Mutating a nanobody against a glycoside hydrolase family 16 protein

The target, a glycoside hydrolase family 16 protein from the Terrabacteria group (possibly one domain of it): MPLGDIPGWHQVFTEDFETAVPVGSFPGTVYASRWGVYPDGRHDTSGHGTYYPSRVLSVSHGVLNMYLHTEIINGAAVHMVSAPVAHLPALEGQPYGRYSVRFRADPVAGYKTAWLLWPDSGLWPAEGEIDFPEGNLNGSIYAFMHYANPAGGQAAFRTGATYAGWHIATIDWQPGKVTFVLDGQLVGVSTTQVPANPMNYVLQTETQLSGGSPSNAAAGNVQVDWVVVYSRA

The starting nanobody, numbered sequentially along its chain: QVQLQESGGGLVQAGGSLRLSCAASGSTIDKYIMGWYRQAPGKQRELVAVIIGDITKYADSVKGRFTISRDNAKNTVYLQMDSLRPEDTAVYYCNARDVDYPKDAYWGQGTQVTVSS

Co-folded model of the target and the binder:
Amino acid sequence: MPLGDIPGWHQVFTEDFETAVPVGSFPGTVYASRWGVYPDGRHDTSGHGTYYPSRVLSVSHGVLNMYLHTEIINGAAVHMVSAPVAHLPALEGQPYGRYSVRFRADPVAGYKTAWLLWPDSGLWPAEGEIDFPEGNLNGSIYAFMHYANPAGGQAAFRTGATYAGWHIATIDWQPGKVTFVLDGQLVGVSTTQVPANPMNYVLQTETQLSGGSPSNAAAGNVQVDWVVVYSRA
Amino acid sequence: QVQLQESGGGLVQAGGSLRLSCAASGSTIDKYIMGWYRQAPGKQRELVAVIIGDITKYADSVKGRFTISRDNAKNTVYLQMDSLRPEDTAVYYCNARDVDYPKDAYWGQGTQVTVSS
Repeated sequence: MPLGDIPGWHQVFTEDFETAVPVGSFPGTVYASRWGVYPDGRHDTSGHGTYYPSRVLSVSHGVLNMYLHTEIINGAAVHMVSAPVAHLPALEGQPYGRYSVRFRADPVAGYKTAWLLWPDSGLWPAEGEIDFPEGNLNGSIYAFMHYANPAGGQAAFRTGATYAGWHIATIDWQPGKVTFVLDGQLVGVSTTQVPANPMNYVLQTETQLSGGSPSNAAAGNVQVDWVVVYSRA
Repeated sequence: QVQLQESGGGLVQAGGSLRLSCAASGSTIDKYIMGWYRQAPGKQRELVAVIIGDITKYADSVKGRFTISRDNAKNTVYLQMDSLRPEDTAVYYCNARDVDYPKDAYWGQGTQVTVSS
């Protein structure tokens, strides 16, 4: 995990997940100052999955585990996902910043990541959105910048990498420019209608947006080793 | 779900004061980051002030002139605006944002503030 400031950037948030917590106990007293979670029972974007942090999230061996799986609750299949929300030192999210995460996932069909910066105001698409890493866990990793434009639109970049290995994804967000980097390699740059308003940082997992529900037997982990966030110096 | 209703807008001379109120119903304001935004004609909506618990934050353009506060018993947030300038002329909106579910963001209908020179 990178520690300390770098040129042009002041480090404002670090998380290395060193204190173990079992399923049902995240964020708990250990992590609540740095993390919130989408509460149990809310449907995900496709409507086929349900946010269920109390059955998905744990910390062990220095990593956050997001165990994406299906349980039968009251006779119905519930495809369980989660979305930890970073509590940055700014009261709300921050405008701009450098966001780095070390992660991997099992290549489980039917589930995806959509790590995102989402506007504090909720004014979407007018204030835009920044997504990296995003993709189906059995496919390629992508990056997206949704334009700050009421009419919508986005820039999209494919990394060529898969989730199975450990990766470091970096969003470098400056006035007028977003840069995406994977493992020190440039993925893409967007300079069109770049978001300029405060955003929340969310480690969102979901069911796939197309192709229907996951199979009930599909299960696997998304794992996070560390998260670092910088504000502009 | 929370519903928000702003009040207290109006016409005021430069250098004057106004106090805006945002009454909430349907949920208690203590679970939200509460805020005031404003939008002048032809401009984007901009953050003015936010409050959660005892923590407050202000846009640079209003620091020292505006004060956000809350009354949990009345389920109401206030914006005290002092030393008003013509540049403060805008529709002022109350906002509530869930700390742990940012997709739940709620808006009032707005109240007009007009500062004459």

Every structure and outcome here came from prediction, and no binding was measured.

Design 1. In the binder's CDR3 loop, arginine 97 was mutated to glutamine and tyrosine 101 to methionine. Arg97 had formed a salt bridge with target Asp120, hydrogen-bonded to Asn200 and touched Glu92, while Tyr101 lay against target Tyr38, Pro39 and Arg42. As modeled, the pair appeared to impair binding severely compared with the starting nanobody, which remained the reference. The variant could not be placed reliably on the target. Losing the positive charge, the aromatic ring or both could have been responsible.

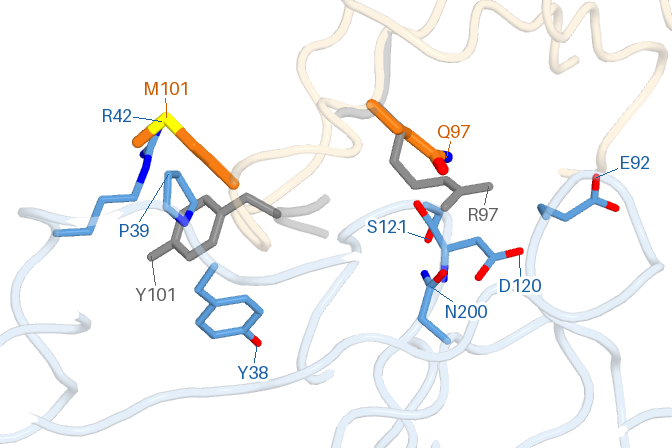
Arginine 97 to glutamine and tyrosine 101 to methionine, laid onto the earlier pose near target Tyr38, Arg42, Asp120 and Asn200, with old side chains gray, new ones orange and target residues blue. Here and below, any dashes link polar atoms that lie close in one sampled model; only those that persist from model to model count as bonds in the text.

Design 2. Also in CDR3, aspartate 100 became phenylalanine and proline 102 became leucine. Asp100 had hydrogen-bonded to target His87, and Pro102 had nestled against target Tyr38, Val85 and Asn200. The predicted call was sharply reduced binding, and both mutations were dropped. No trustworthy pose emerged. Phenylalanine cannot make aspartate's hydrogen bond, and leucine lacks proline's grip on backbone shape, but their effects could not be separated.

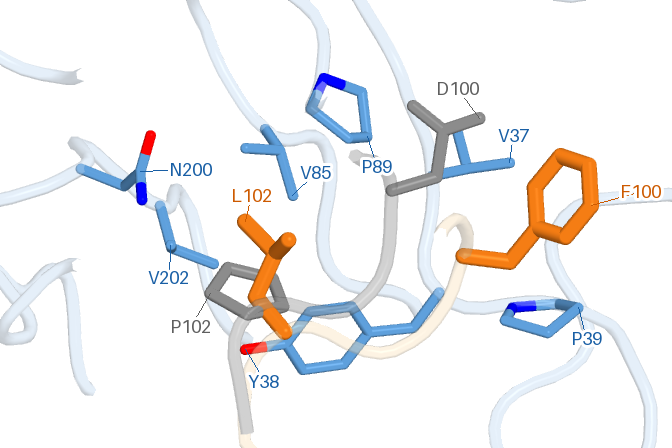
Aspartate 100 to phenylalanine and proline 102 to leucine, near target Tyr38, Val85 and Asn200.

Design 3. Lysine 103 in CDR3, which rested on target Trp118 and hydrogen-bonded to Gln204, was mutated to tyrosine. Once this was introduced, the predicted interaction strengthened, and the design became the reference. Tyr103 kept both partners and added target Tyr38, so a ring probably suited this aromatic patch better than a flexible, charged chain. Contacts shifted elsewhere too: binder Val50, Ile52 and Ile55 left target Leu91, while Ile52 met target Glu92 and binder Leu47 met target Gly93.

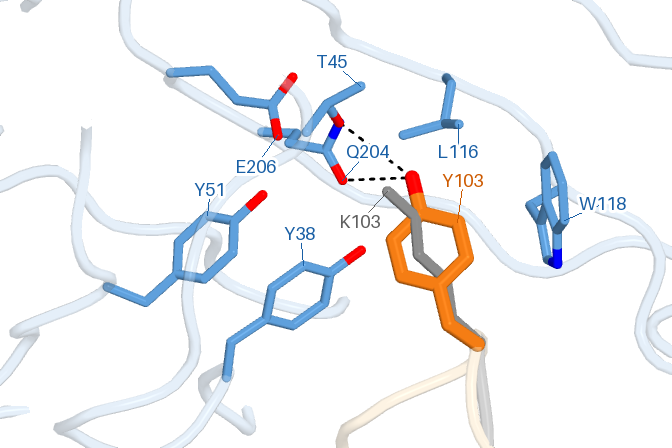
Lysine 103 to tyrosine, near target Tyr38, Trp118 and Gln204.

Design 4. Asparagine 95, at the base of CDR3, was mutated to tyrosine. It had only grazed target Asp120 and Ser121. The prediction showed essentially no change from the reference, so asparagine stayed. Tyr95 merely brushed target Asp120, suggesting that this position lay too far to the side for a larger residue to gain useful contact.

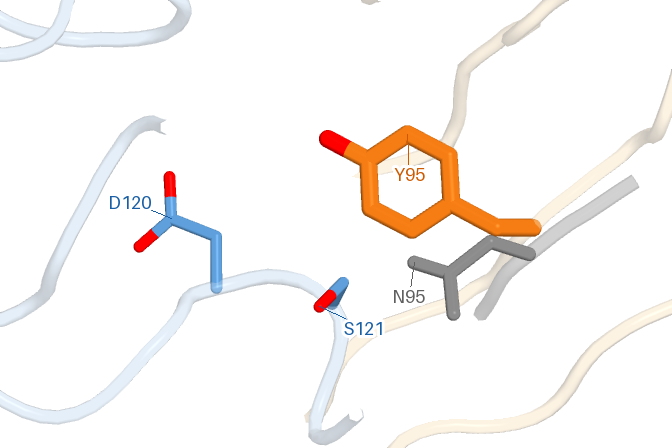
Asparagine 95 to tyrosine, near target Asp120 and Ser121.

Design 5. Aspartate 104 in CDR3, the salt-bridge partner of target Arg42, was mutated to glutamate. This variant was expected to bind more weakly than the reference and was set aside. Glu104 kept the salt bridge, and binder Lys57 gained contact with target Glu92, so the contacts did not explain the decline. The longer, more flexible side chain may have held the same charge in a less favorable geometry.

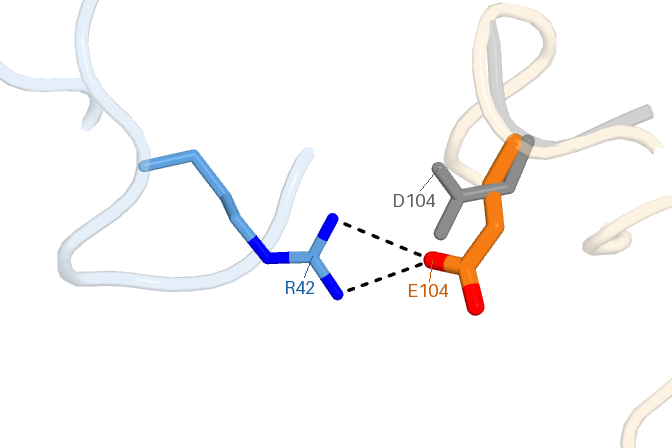
Aspartate 104 to glutamate, beside target Arg42.

Design 6. Valine 99 in CDR3 was mutated to arginine. In the reference it made only glancing contact with target Val85 and His87. The modeled mutation appeared to enhance binding and was carried forward. Arg99 lay properly against target His87, with no salt bridge, so the likely benefit was a longer side chain reaching a surface that valine could hardly touch.

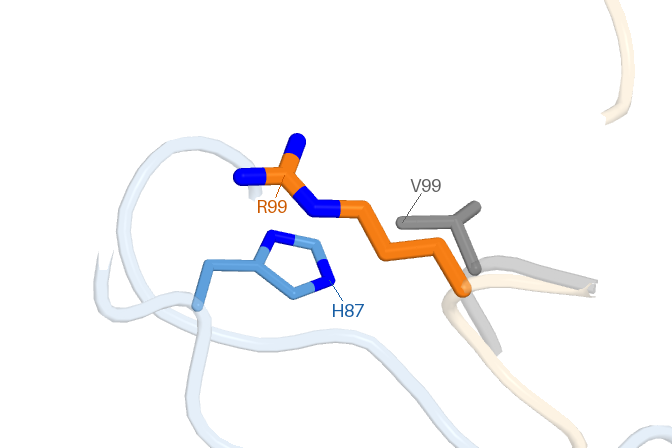
Valine 99 to arginine, beside target His87.

Design 7. In CDR2, isoleucine 52, which leaned on target Glu92, was mutated to histidine. The predicted call was no real effect on binding, and the reference stood. His52 only skimmed target Glu92, while the binder's framework Tyr37 gained contact with target Ser121. Either these changes offset each other or the contact at position 52 contributed little.

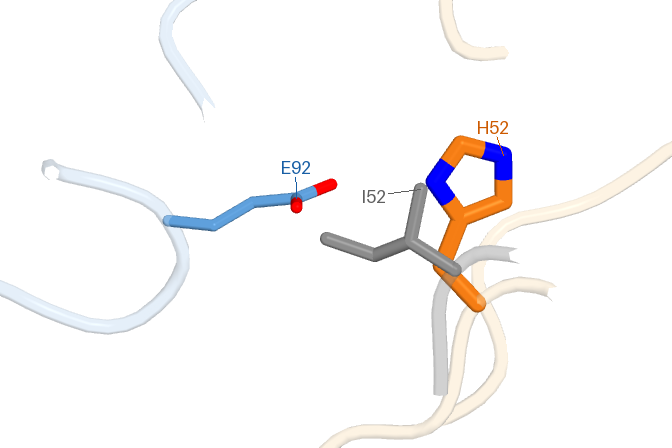
Isoleucine 52 to histidine, beside target Glu92.

Design 8. The binder's arginine 99, lying against target His87, was mutated to methionine. With this mutation in place, the predicted interaction persisted about as before, and arginine was retained. Met99 covered the same histidine. Since a long neutral side chain served as well as a long charged one, reach probably mattered more than charge here.

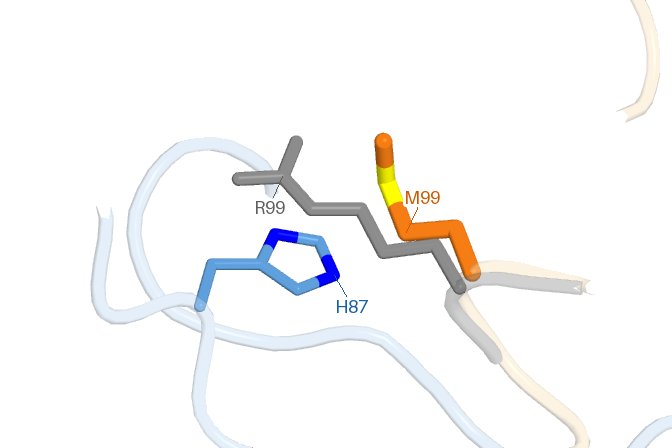
Arginine 99 to methionine, beside target His87.

Design 9. The binder's arginine 97 became threonine and its proline 102 became glycine. In the reference, Arg97 formed salt bridges with target Glu92 and Asp120 and hydrogen-bonded to Asn200, while Pro102 sat against target Tyr38, Trp118 and Asn200. The prediction was a large regression, and neither mutation was kept. The model found no dependable binding arrangement. Threonine cannot pair with acidic residues as arginine does, and glycine removes contact surface while loosening the loop; either might have been enough.

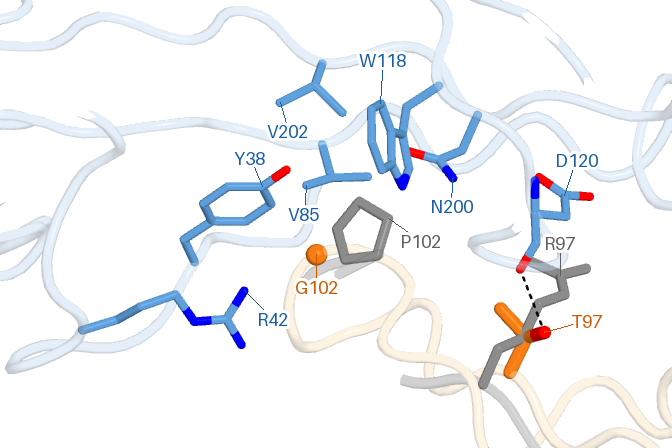
Arginine 97 to threonine and proline 102 to glycine, near target Tyr38, Trp118, Asp120 and Asn200.

Design 10. The binder's isoleucine 52 became leucine and its aspartate 100 became glutamine. Ile52 had touched target Glu92, while Asp100 had rested on target Gly36 and hydrogen-bonded to His87. Binding was expected to be far weaker than the reference's, so the pair was discarded. Leu52 held no consistent target contact. Gln100 stayed against target Gly36 but hydrogen-bonded to the Val37 backbone instead of His87, and binder Pro102 picked up target Val85. Losing the histidine bond was a plausible cause, though leucine may have shared the blame.

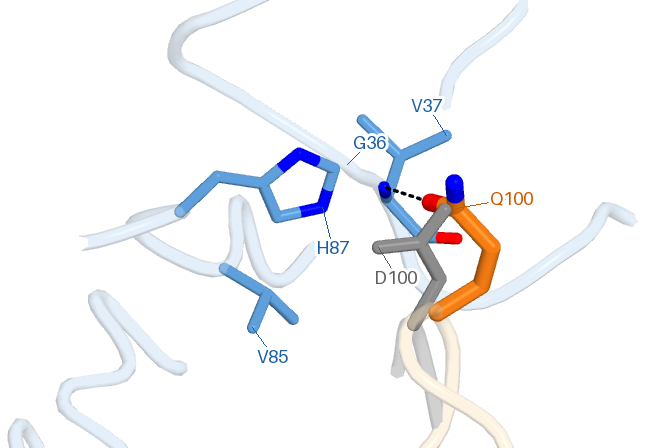
Aspartate 100 to glutamine, near target Gly36, Val37 and His87.

Design 11. Isoleucine 52 in CDR2 became valine and alanine 105 in CDR3 became threonine. Ile52 had leaned on target Glu92, and Ala105 had scarcely reached target Asp120, Ser121 and Gly122. Modeled together, the mutations appeared to enhance binding, and both entered the reference. Val52 kept the contact with target Glu92, Thr105 settled against target Ser121 and Gly122, and binder Tyr37 gained target Ser121. A closer fit along this target loop may have helped, but neither mutation was tested alone.

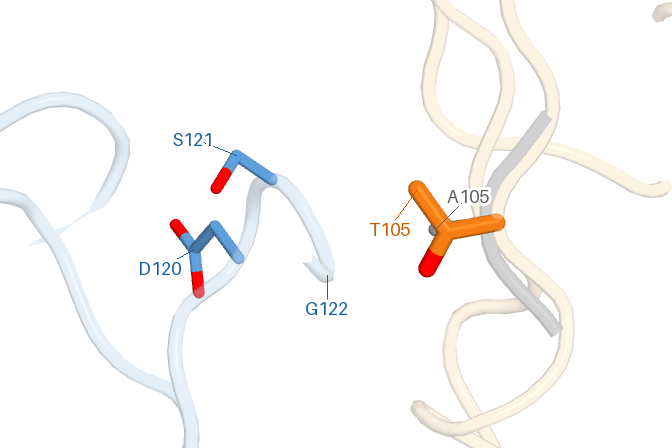
Alanine 105 to threonine, near target Asp120, Ser121 and Gly122.

Design 12. The binder's tyrosine 103 was mutated to phenylalanine. Its ring had contacted target Tyr38 and Trp118, and it had hydrogen-bonded to Gln204. The predicted call was much the same binding, and tyrosine stayed. Phe103 kept the aromatic contacts without the hydrogen bond, which suggested that the ring supplied most of this position's value.

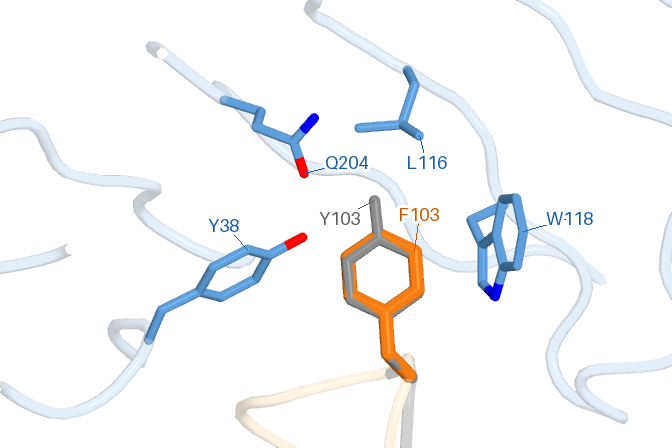
Tyrosine 103 to phenylalanine, near target Tyr38, Trp118 and Gln204.

Design 13. The binder's arginine 97 became phenylalanine and its tyrosine 103 became aspartate. Arg97 had engaged target Glu92, Asp120 and Asn200, and Tyr103 had engaged target Tyr38, Trp118 and Gln204. Once these were introduced, the predicted interaction weakened drastically, and the reference was unchanged. No credible pose was obtained. A nonpolar ring among acidic residues and a small acid among aromatic ones both looked like mismatches, though their separate costs were unknown.

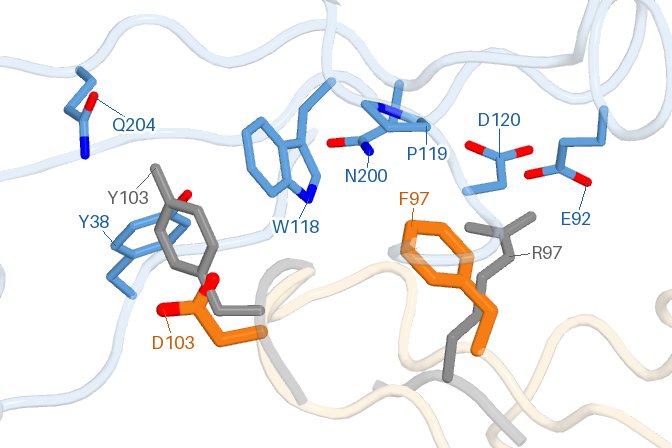
Arginine 97 to phenylalanine and tyrosine 103 to aspartate, near target Tyr38, Glu92, Trp118 and Asp120.

Design 14. The binder's aspartate 100, resting on target Gly36 and hydrogen-bonded to His87, was mutated to asparagine. The prediction registered no clear change from the reference, which kept its aspartate. Asn100 lost the contact with target Gly36 but preserved the bond to His87. The negative charge therefore seemed dispensable, provided that a polar group of similar length remained.

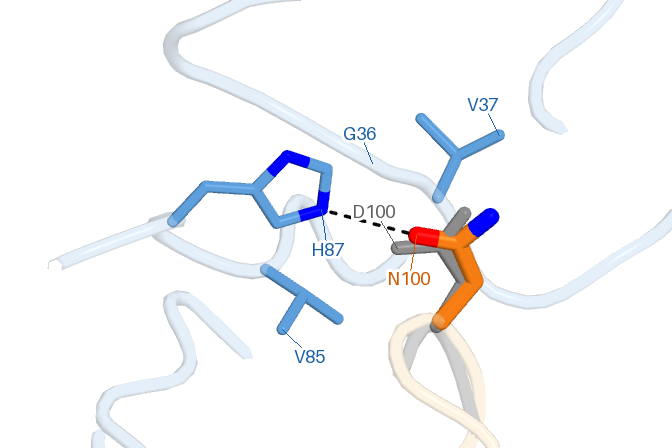
Aspartate 100 to asparagine, near target Gly36 and His87.

Design 15. The same binder residue, aspartate 100, with its contacts to target Gly36 and His87, was mutated to lysine. This variant was expected to bind far more weakly than the reference and was not kept. Lys100 lost both partners and only brushed target Val37, Tyr38 and Val85, although binder Pro102 gained Val85. Taken with the asparagine and glutamine variants, this suggested that the site needed a short side chain able to hydrogen-bond to target His87.

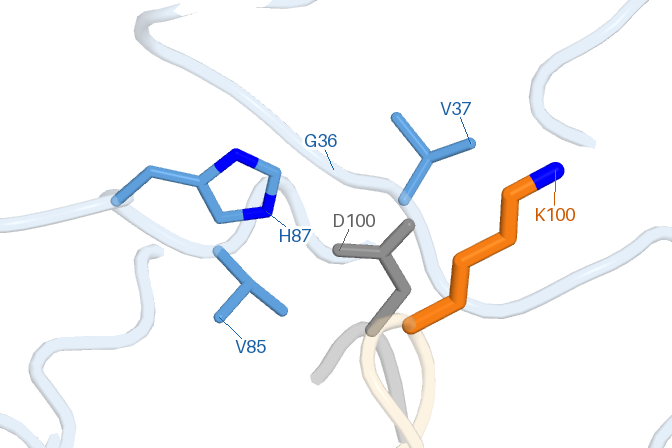
Aspartate 100 to lysine, near target Gly36, Val37, Val85 and His87.

Design 16. The binder's threonine 105, which sat against target Ser121 and Gly122, was mutated to tyrosine. The modeled mutation appeared to impair binding greatly, so threonine remained. Tyr105 touched target Gly122 and hydrogen-bonded to its backbone but lost Ser121. The ring was probably too bulky to sit close to this loop, and the new hydrogen bond did not compensate.

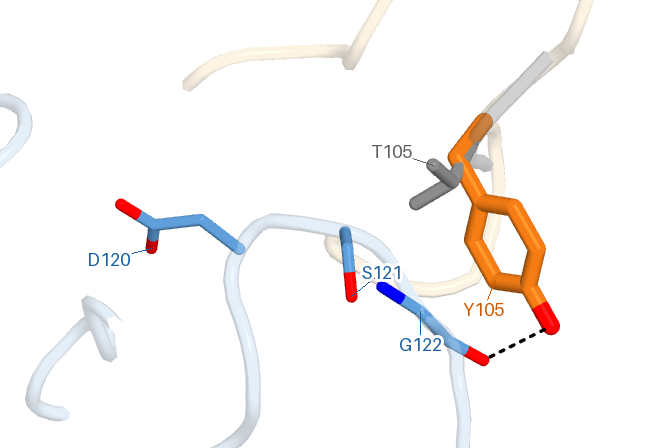
Threonine 105 to tyrosine, near target Ser121 and Gly122.

The best overall was design 11, which carried isoleucine 52 to valine, valine 99 to arginine, lysine 103 to tyrosine and alanine 105 to threonine. It had a confidently modeled interface and was predicted to bind far better than the starting nanobody.

Its sequence: QVQLQESGGGLVQAGGSLRLSCAASGSTIDKYIMGWYRQAPGKQRELVAVIVGDITKYADSVKGRFTISRDNAKNTVYLQMDSLRPEDTAVYYCNARDRDYPYDTYWGQGTQVTVSS

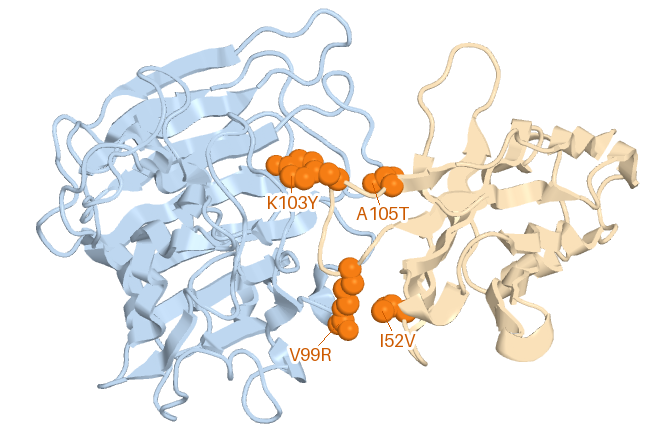
The final complex, with the target pale blue, the binder pale orange and the side chains that differ from the start as orange spheres.

The predictions favored a binder whose CDR3 carried most of the interface. They favored an aromatic ring at position 103 against target Tyr38 and Trp118, a long side chain at 99 against target His87, and aspartate or asparagine at 100 to hydrogen-bond to that histidine. Aspartate was preferred to glutamate at 104, opposite target Arg42, and a compact residue such as threonine suited 105, beside target Ser121 and Gly122. Binder Arg97, paired with target Glu92 and Asp120, and binder Tyr101 and Pro102, against target Tyr38, looked worth preserving, although they were only ever replaced in double mutants. Around this core, binder Ile33, Val52 and Lys57 met target Glu92, while framework Tyr37, Arg45 and Trp107 lined the target loop from Ser121 to Leu123.

The predictions argued against long side chains at binder position 100, a bulky ring at 105, and combinations that stripped away Arg97 or Pro102.